# Designing a minibinder against a Bacteroidales DUF1810 protein

The target is a DUF1810 domain-containing protein from Bacteroidales: MNNIGTNNMILTKYKEYVTKYNLKRFVNAHRNVYASALKEIQAGKKQSHWMWYIFPQLHGLGHSSNSNYYGIIDRDKAIMFLHHPVLGKKLWEITMAMLAIDEKSADEILGGINALKFRSSMTLFNAVFPDNIFAEALHKFYDGKKMSAHWRC

The starting minibinder is: SEEAQKEMEKLLNEILEDIKKGRKLKDPKELKKALAKAFKKIDKVWDIRSQEDEVPKSVLDARWIVANEILKFKKFVDKKSQ

Backbone model:
Amino acid sequence: MNNIGTNNMILTKYKEYVTKYNLKRFVNAHRNVYASALKEIQAGKKQSHWMWYIFPQLHGLGHSSNSNYYGIIDRDKAIMFLHHPVLGKKLWEITMAMLAIDEKSADEILGGINALKFRSSMTLFNAVFPDNIFAEALHKFYDGKKMSAHWRC
Amino acid sequence: SEEAQKEMEKLLNEILEDIKKGRKLKDPKELKKALAKAFKKIDKVWDIRSQEDEVPKSVLDARWIVANEILKFKKFVDKKSQ
């Protein structure tokens, strides 16, 4: 009988861990919106709502429920995103699509608030893989300037 | 699987060698063919990854490193095509 209470605590901690590091919310969102996001970027202009799911940013940088729900909590979760069998490929692909756009600023492609989200997202992943595609995106659209409010990398 | 891992490693090494040889090409048409070949191979690496449950961290990281070498090669090819 004493083990019933302990087992409930362990089960609760396990569910908290799975929720914290689970990428299912991103996979589900990509299933619904990724094709549209890629087409819009390839055409040079974001038209629909997908920024939180496609270019995630560090948790705690925003004030909305979406910034909390889709925020990447730490470096380990960012690594898991890059290593994920679906999410890694999609991030590579759409970041390449952003880099392929000539003669437009991030503001012109994404809109002002979303350009800040893109900068934050590239800063996050650049902390995991410096001198990679994410640094290239920061260079092209922001002269290499990172979001100053990021966790220490 | 071990066979999928070995195929990804083989493709990644082939991409690096193809880029090395490609940088010596002078004809823009041949440069673009080499670039297209590199993109086709990295797409296959991404596809193999998507079908595997477990892949060593070294291979997962190498994909991102080699993909970035393709990006650098693309910039080289684009510059030579001006």

All structures and changes in binding here come from prediction, not measurement.

1. What does R63E+I65V+L71H, all in the binder's third helix, do? Predicted binding is unchanged, and the starting sequence remains the working design. H71 keeps leucine's contacts with the target's M96, L99 and I133 and hydrogen-bonds to its E136, while binder positions 63 and 65 have little contact before or after. The binder shifts, and its D43 takes over from D47 in a salt bridge to target K89, so gains and losses may cancel.

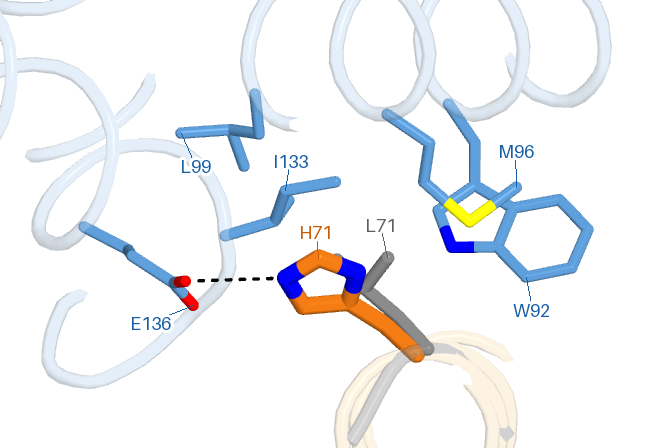
L71H near target W92, M96, L99, I133 and E136, with the old binder laid onto the new pose, the old side chain gray, the new one orange and target residues blue. Only one of the repeated predictions is pictured each time, with dashes for its possible hydrogen bonds; a bond that most other predictions lack is treated as absent in the text.

2. How does L71Y+F76L, in the same helix, fare? It is predicted to bind better and becomes the working design. Y71 lies against the target's M96, L99 and E136, though leucine's contact with I133 is missing from this model. A broad aromatic ring with a polar tip plausibly suits a greasy patch bordered by an acid. Binder position 76 makes no lasting target contact with either side chain, but its contribution cannot be separated.

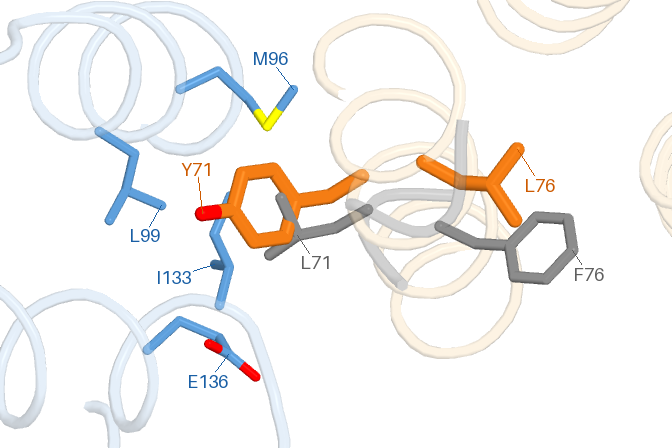
L71Y+F76L with target M96, L99, I133 and E136.

3. What follows from D61N+A67L, also in the third helix? Predicted binding is reduced, so neither substitution is kept. Like aspartate, N61 hydrogen-bonds to target H83 and rests against F129. L67 retains alanine's contact with target W92 and adds a backbone hydrogen bond, while the binder's W46 trades W92 for P85. The contacts offer no clear cause, although losing the negative charge at position 61 may matter.

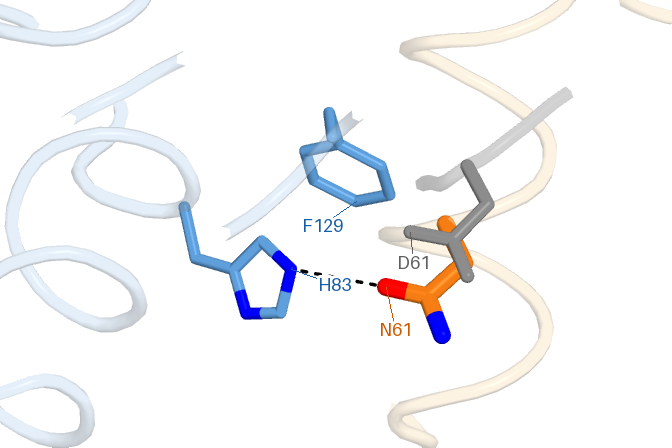
D61N beside target H83 and F129.

4. What about W46T+D61Q, which alters both the second and third helices? The variant is predicted to bind much worse and is dropped. It cannot be placed reliably on the target, so only the old contacts guide us. Binder W46 covers the target's G88, K89 and W92, a span threonine is probably too small to fill, and glutamine lengthens and neutralizes the side chain that bonds to target H83.

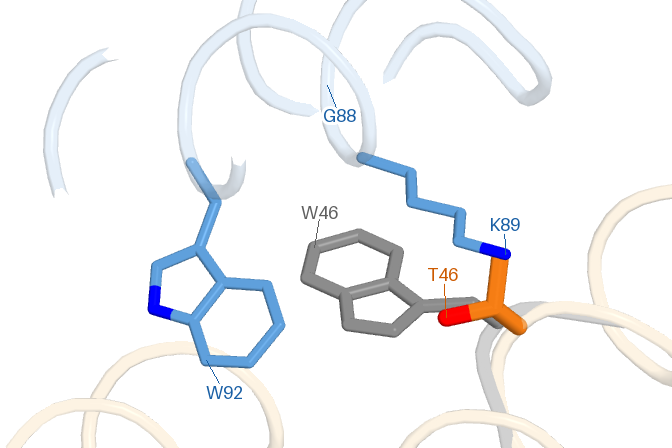
W46T laid onto the earlier design's pose, with target G88, K89 and W92.

5. Where does A67S+Y71N lead? Predicted binding is sharply reduced, and the working design stands. Before the change, binder A67 meets target W92, and Y71 covers the target's M96, L99 and E136. The variant's placement is too uncertain to read, but small polar side chains would be expected to pay for shedding water here while burying little hydrophobic surface.

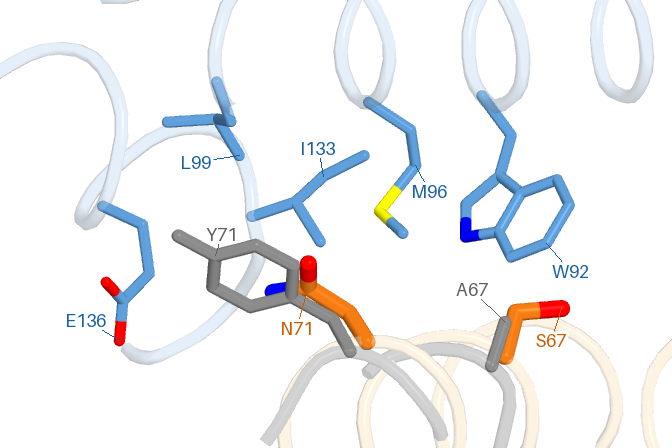
A67S+Y71N with target W92, M96, L99, I133 and E136.

6. What happens with K57G+W64F+N68G along the third helix? This design is predicted to bind far worse and is set aside. F64 still reaches the target's L82, G88, W92 and F129, but loses I133 and F134 and lacks the ring NH that bonds to the L82 backbone. G68 gives up asparagine's hydrogen bond to the target's I133 backbone. Binder K57 only grazes the target to begin with, though the new glycines could also loosen the helix.

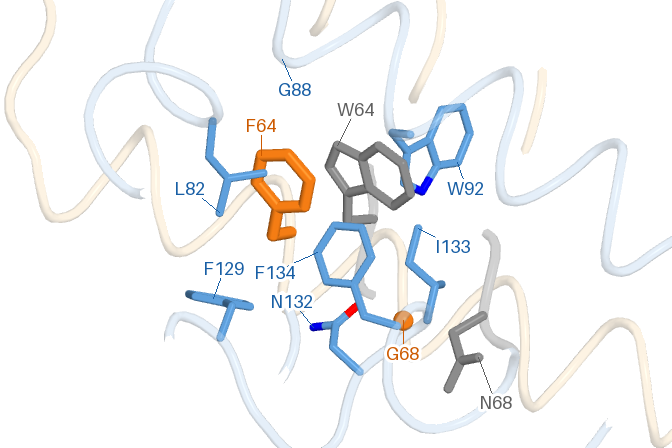
W64F+N68G with target L82, G88, W92, F129, N132, I133 and F134.

7. How do the charge changes in D61N+K75E play out? Predicted binding is greatly reduced, and neither is carried forward. No dependable bound arrangement emerges. In the working design, K75 in the third helix forms a salt bridge with target E136, which a glutamate would probably repel. D61N, facing target H83, also appears in round 3 and may share responsibility.

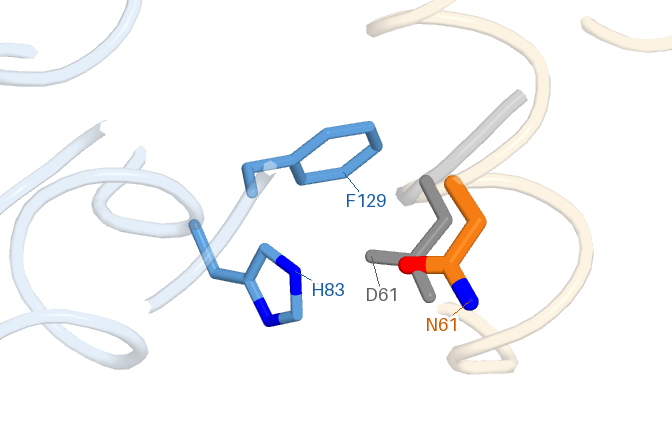
D61N laid onto the earlier design's pose, beside target H83 and F129.

8. And what of L60F+Y71V+K75E? It is predicted to bind much worse, leaving the working design in place. The original side chains meet the target at H83, at the M96 and L99 patch, and at E136, respectively. With no trustworthy model of the new complex, crowding at H83, poorer coverage of the patch and charge repulsion are all only possibilities.

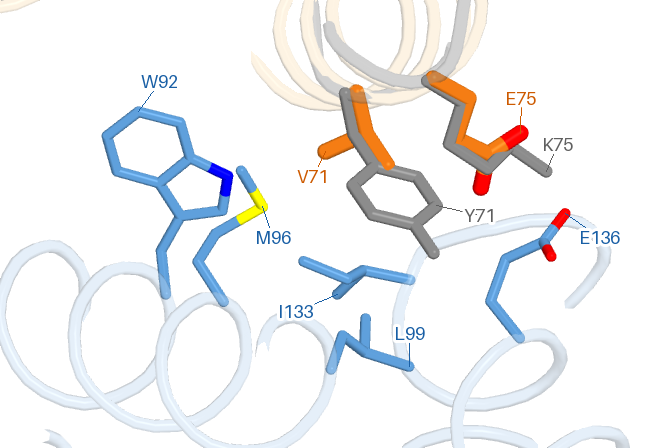
Y71V+K75E laid onto the earlier design's pose, with target W92, M96, L99, I133 and E136.

9. What comes of S50D+N68D+Y71F? Predicted binding is strongly reduced, and the variant is discarded. D68 keeps asparagine's contacts with target N132 and I133, and F71 covers tyrosine's patch plus I133. The visible losses lie in the binder's second helix: position 50 leaves target P85, R49 lets go of H83 and P85, and W46 leaves W92. Binder D43 gains a salt bridge to target K89 but also nears the like-charged E93. A less favorable seating of this helix may be the cost.

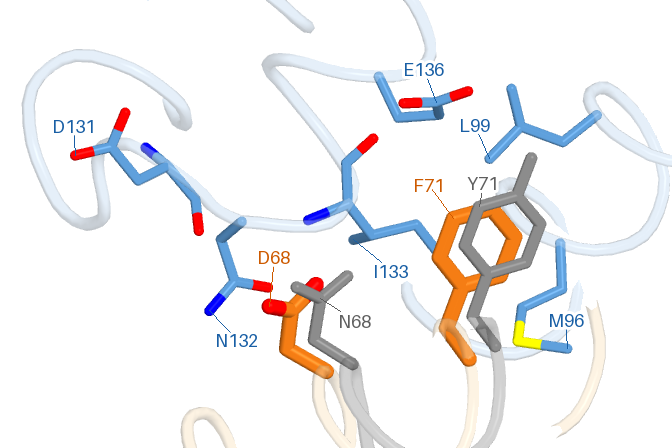
N68D+Y71F with target M96, L99, D131, N132, I133 and E136.

10. How does N68S+Y71F+K74S compare with the working design? It is predicted to bind far worse and is not adopted. S68 bonds to the backbone of target D131 instead of I133 and loses touch with N132. F71 again adds I133, while S74 gives up lysine's faint contact with target M96 and A100. Serine may be too short for this target loop. Because both rounds with Y71F also alter N68, the value of tyrosine's hydroxyl remains open.

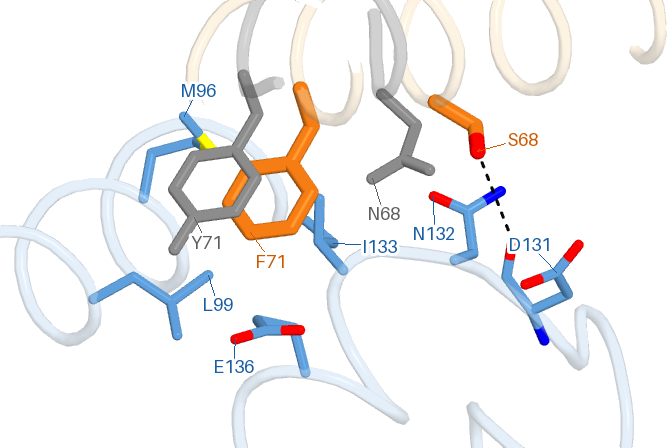
N68S+Y71F with target M96, L99, D131, N132, I133 and E136.

11. What is the effect of L60V+W64F? Predicted binding is reduced by a wide margin, so the binder keeps L60 and W64. The leucine leans on target H83, and the tryptophan sits among L82, G88, W92, F129, I133 and F134. The variant finds no convincing position on the target. Both replacements are still hydrophobic, which suggests that size, shape or tryptophan's hydrogen bond matters too.

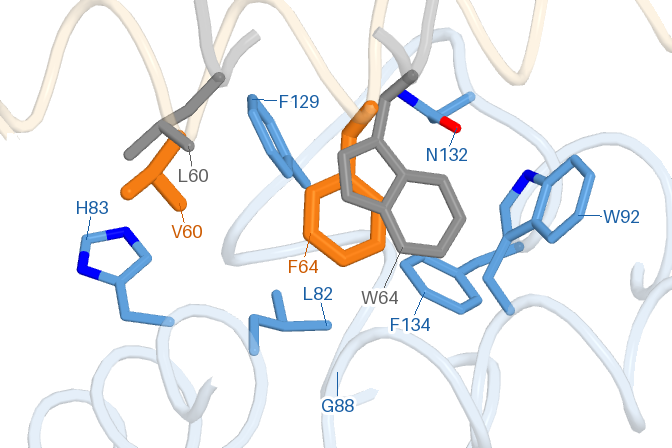
L60V+W64F with target L82, H83, G88, W92, F129, N132 and F134.

12. What does R63I+I65V+A67L bring? Predicted binding is improved, and this becomes the working design. Where alanine simply touches target W92, L67 offers a larger side chain and a backbone hydrogen bond. Binder I70 also moves against W92 as I42 and W46 leave it. I63 has no stable target contact, and V65 trades target F129 for a brush with N132. Closer packing around W92 is a plausible cause, but A67L also appears in round 3, where predicted binding falls, so it cannot take sole credit.

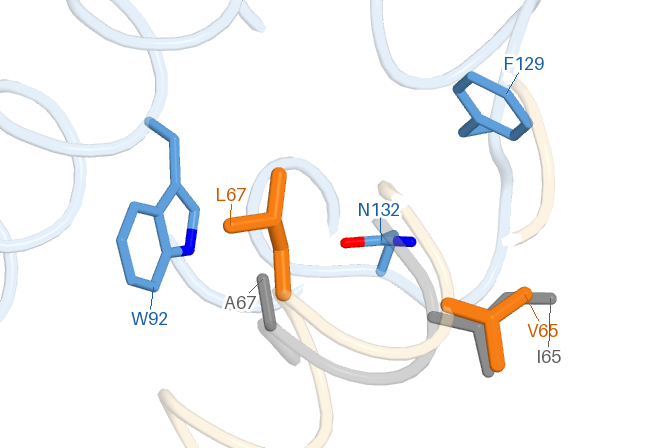
I65V+A67L with target W92, F129 and N132.

13. How does the design respond to F39E+L60S? It is predicted to bind much worse, and both substitutions are dropped. F39, in the binder's second helix, lies against target W92 and M96, whereas E39 holds neither, presumably because a carboxylate favors water over that nonpolar surface. S60 still meets target H83. Elsewhere, binder S50 loses target P85, and I70 loses W92.

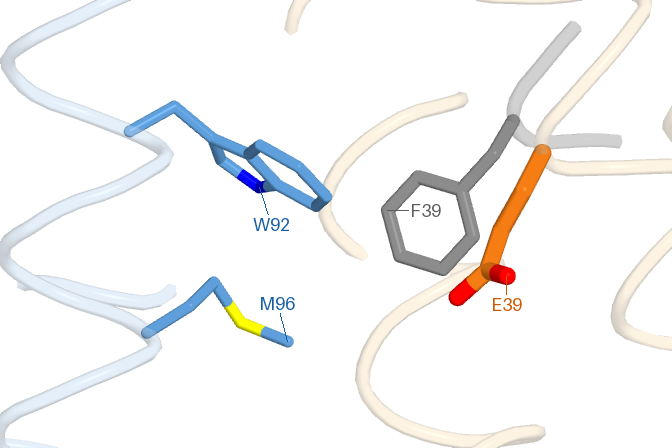
F39E beside target W92 and M96.

14. What would you expect from L60E+D61E+I70L? Predicted binding is greatly reduced, and the working design stays. E60 still touches target H83 and L70 still touches W92, but E61 loses aspartate's hydrogen bond to H83 and only skims F129. Since glutamate keeps the charge, that local loss probably reflects its extra length. Adjacent acids at binder positions 60 and 61 might also repel each other.

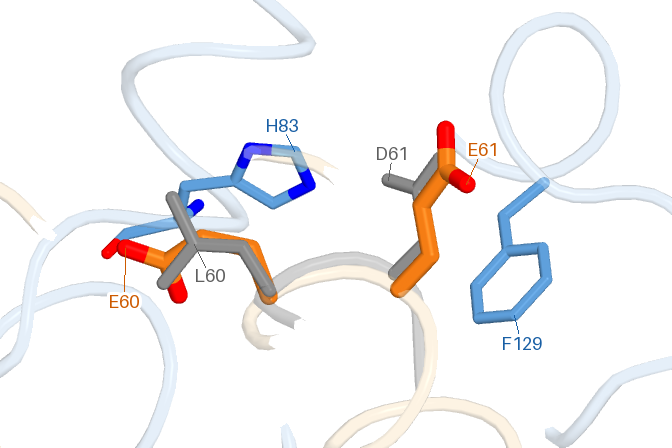
L60E+D61E beside target H83 and F129.

15. Where does L60E+N68S leave the binder? It is predicted to bind far worse, so the pair is rejected. The contacts explain little: E60 stays against target H83, and S68 keeps N132 and the bond to the D131 backbone. Serine does lose the hydrogen bond to the target's I133 backbone, as in round 10, hinting that asparagine's longer reach is useful.

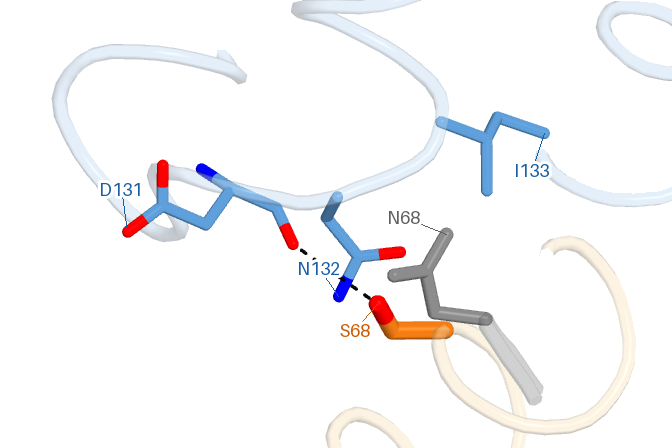
N68S beside target D131, N132 and I133.

16. What results from L60G+L67V+I70L? Predicted binding is reduced, and none of them is kept. G60 scarcely reaches target H83. V67 and L70 both remain against target W92, though position 67 loses its backbone hydrogen bond. Glycine and valine also favor helices less than leucine does. The binder's I42 and W46 return to W92, which may cushion the loss.

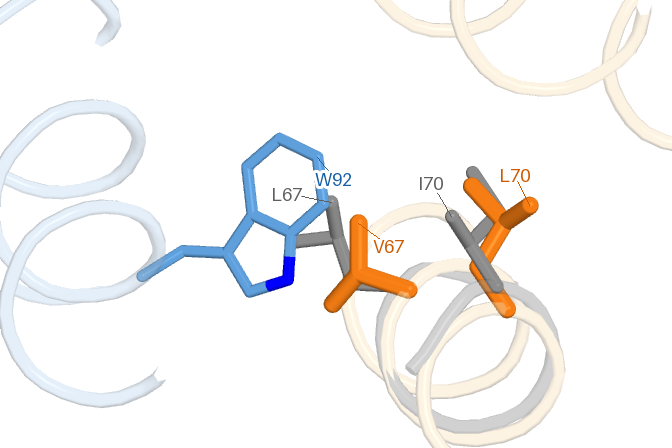
L67V+I70L beside target W92.

17. How does D61Q+W64F+I70V turn out? The variant is predicted to bind much worse and is set aside. Q61 loses the hydrogen bond to target H83. F64 loses the bond to the target's L82 backbone along with contact with W92 and F134, and the shorter V70 no longer holds W92. Each substitution thins the interface, so the cost cannot be assigned to any one.

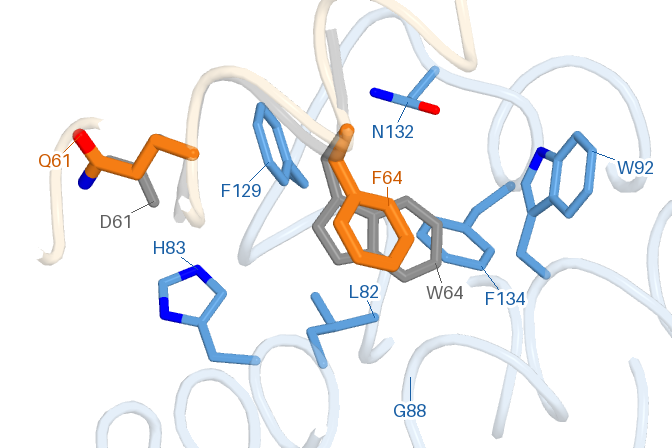
D61Q+W64F with target L82, H83, G88, W92, F129, N132 and F134.

18. What happens under R49F+L60V+W64F? Predicted binding is sharply reduced, and the working design is retained. F49, in the second helix, stays against target P85 but cannot supply arginine's hydrogen bond to the H83 backbone. V60 still meets target H83, while F64 again loses F134 and the L82 bond. The binder's unaltered D61 and N68 lose their hydrogen bonds too, suggesting that these polar contacts depend on how neighboring residues seat the helix.

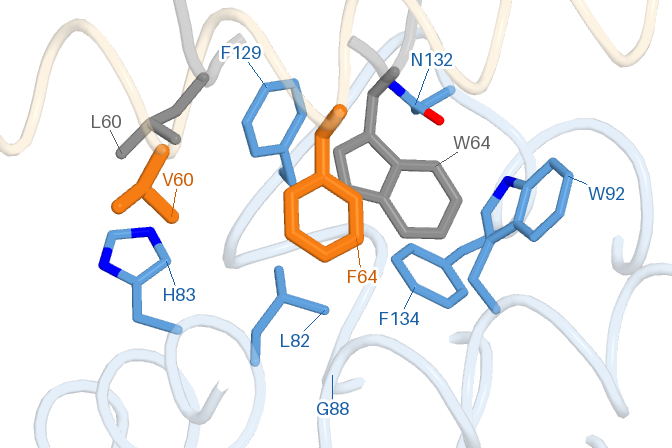
L60V+W64F with target L82, H83, G88, W92, F129, N132 and F134.

19. What does F39W+K57R+D61E do, with each side chain staying in its chemical class? It is predicted to bind far worse and is not carried forward. W39 keeps phenylalanine's contacts with target W92 and M96, and position 57 merely swaps a glancing contact with target H83 for one with I79. E61 keeps target F129 but loses the H83 hydrogen bond, as in round 14. That is the clearest suspect, though the bulk of W39 may contribute.

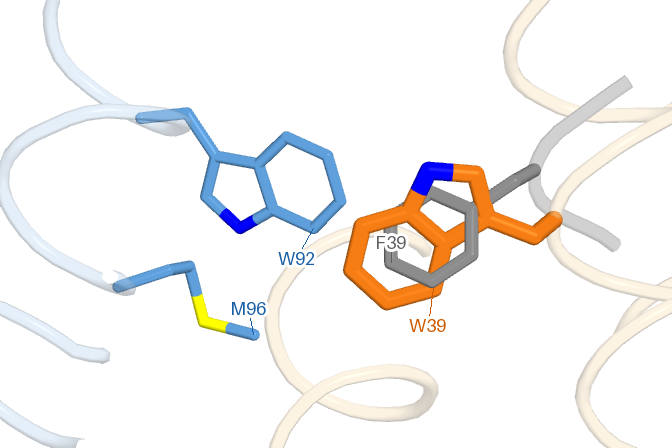
F39W beside target W92 and M96.

The best design overall comes from round 12. It carries R63I+I65V+A67L+L71Y+F76L and is predicted to bind far better than the start, with a confidently modelled interface.

Its sequence is: SEEAQKEMEKLLNEILEDIKKGRKLKDPKELKKALAKAFKKIDKVWDIRSQEDEVPKSVLDAIWVVLNEIYKFKKLVDKKSQ

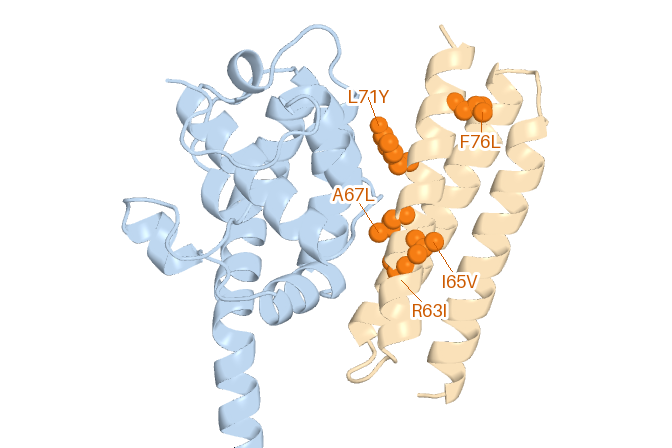
The final complex, with the target pale blue, the binder pale orange and side chains that differ from the start as orange spheres.

What, then, does this target want from a binder? The predictions favor large hydrophobic side chains surrounded by well-fitted polar ones, although every round combines substitutions, so each positional preference is an inference. At the center, binder position 64 favors tryptophan, which fills the space among target L82, G88, W92, F129 and F134 and bonds to the L82 backbone. Binder F39, L67 and I70 gather around target W92, and Y71 covers the M96 and L99 patch. Binder W46 lies across target P85, G88 and K89, and L60 rests on H83.

Around that core, the predictions favor a short acid at binder position 61 for target H83, arginine at 49 for the H83 backbone, and asparagine at 68 for the D131 and I133 backbone. Binder D43 and K75 supply opposite charges for target K89 and E136. The changes to avoid, as modelled, are shrinking the binder's W46, W64 or Y71, lengthening or neutralizing D61, shortening N68, and placing acids at positions 39, 60 or 75.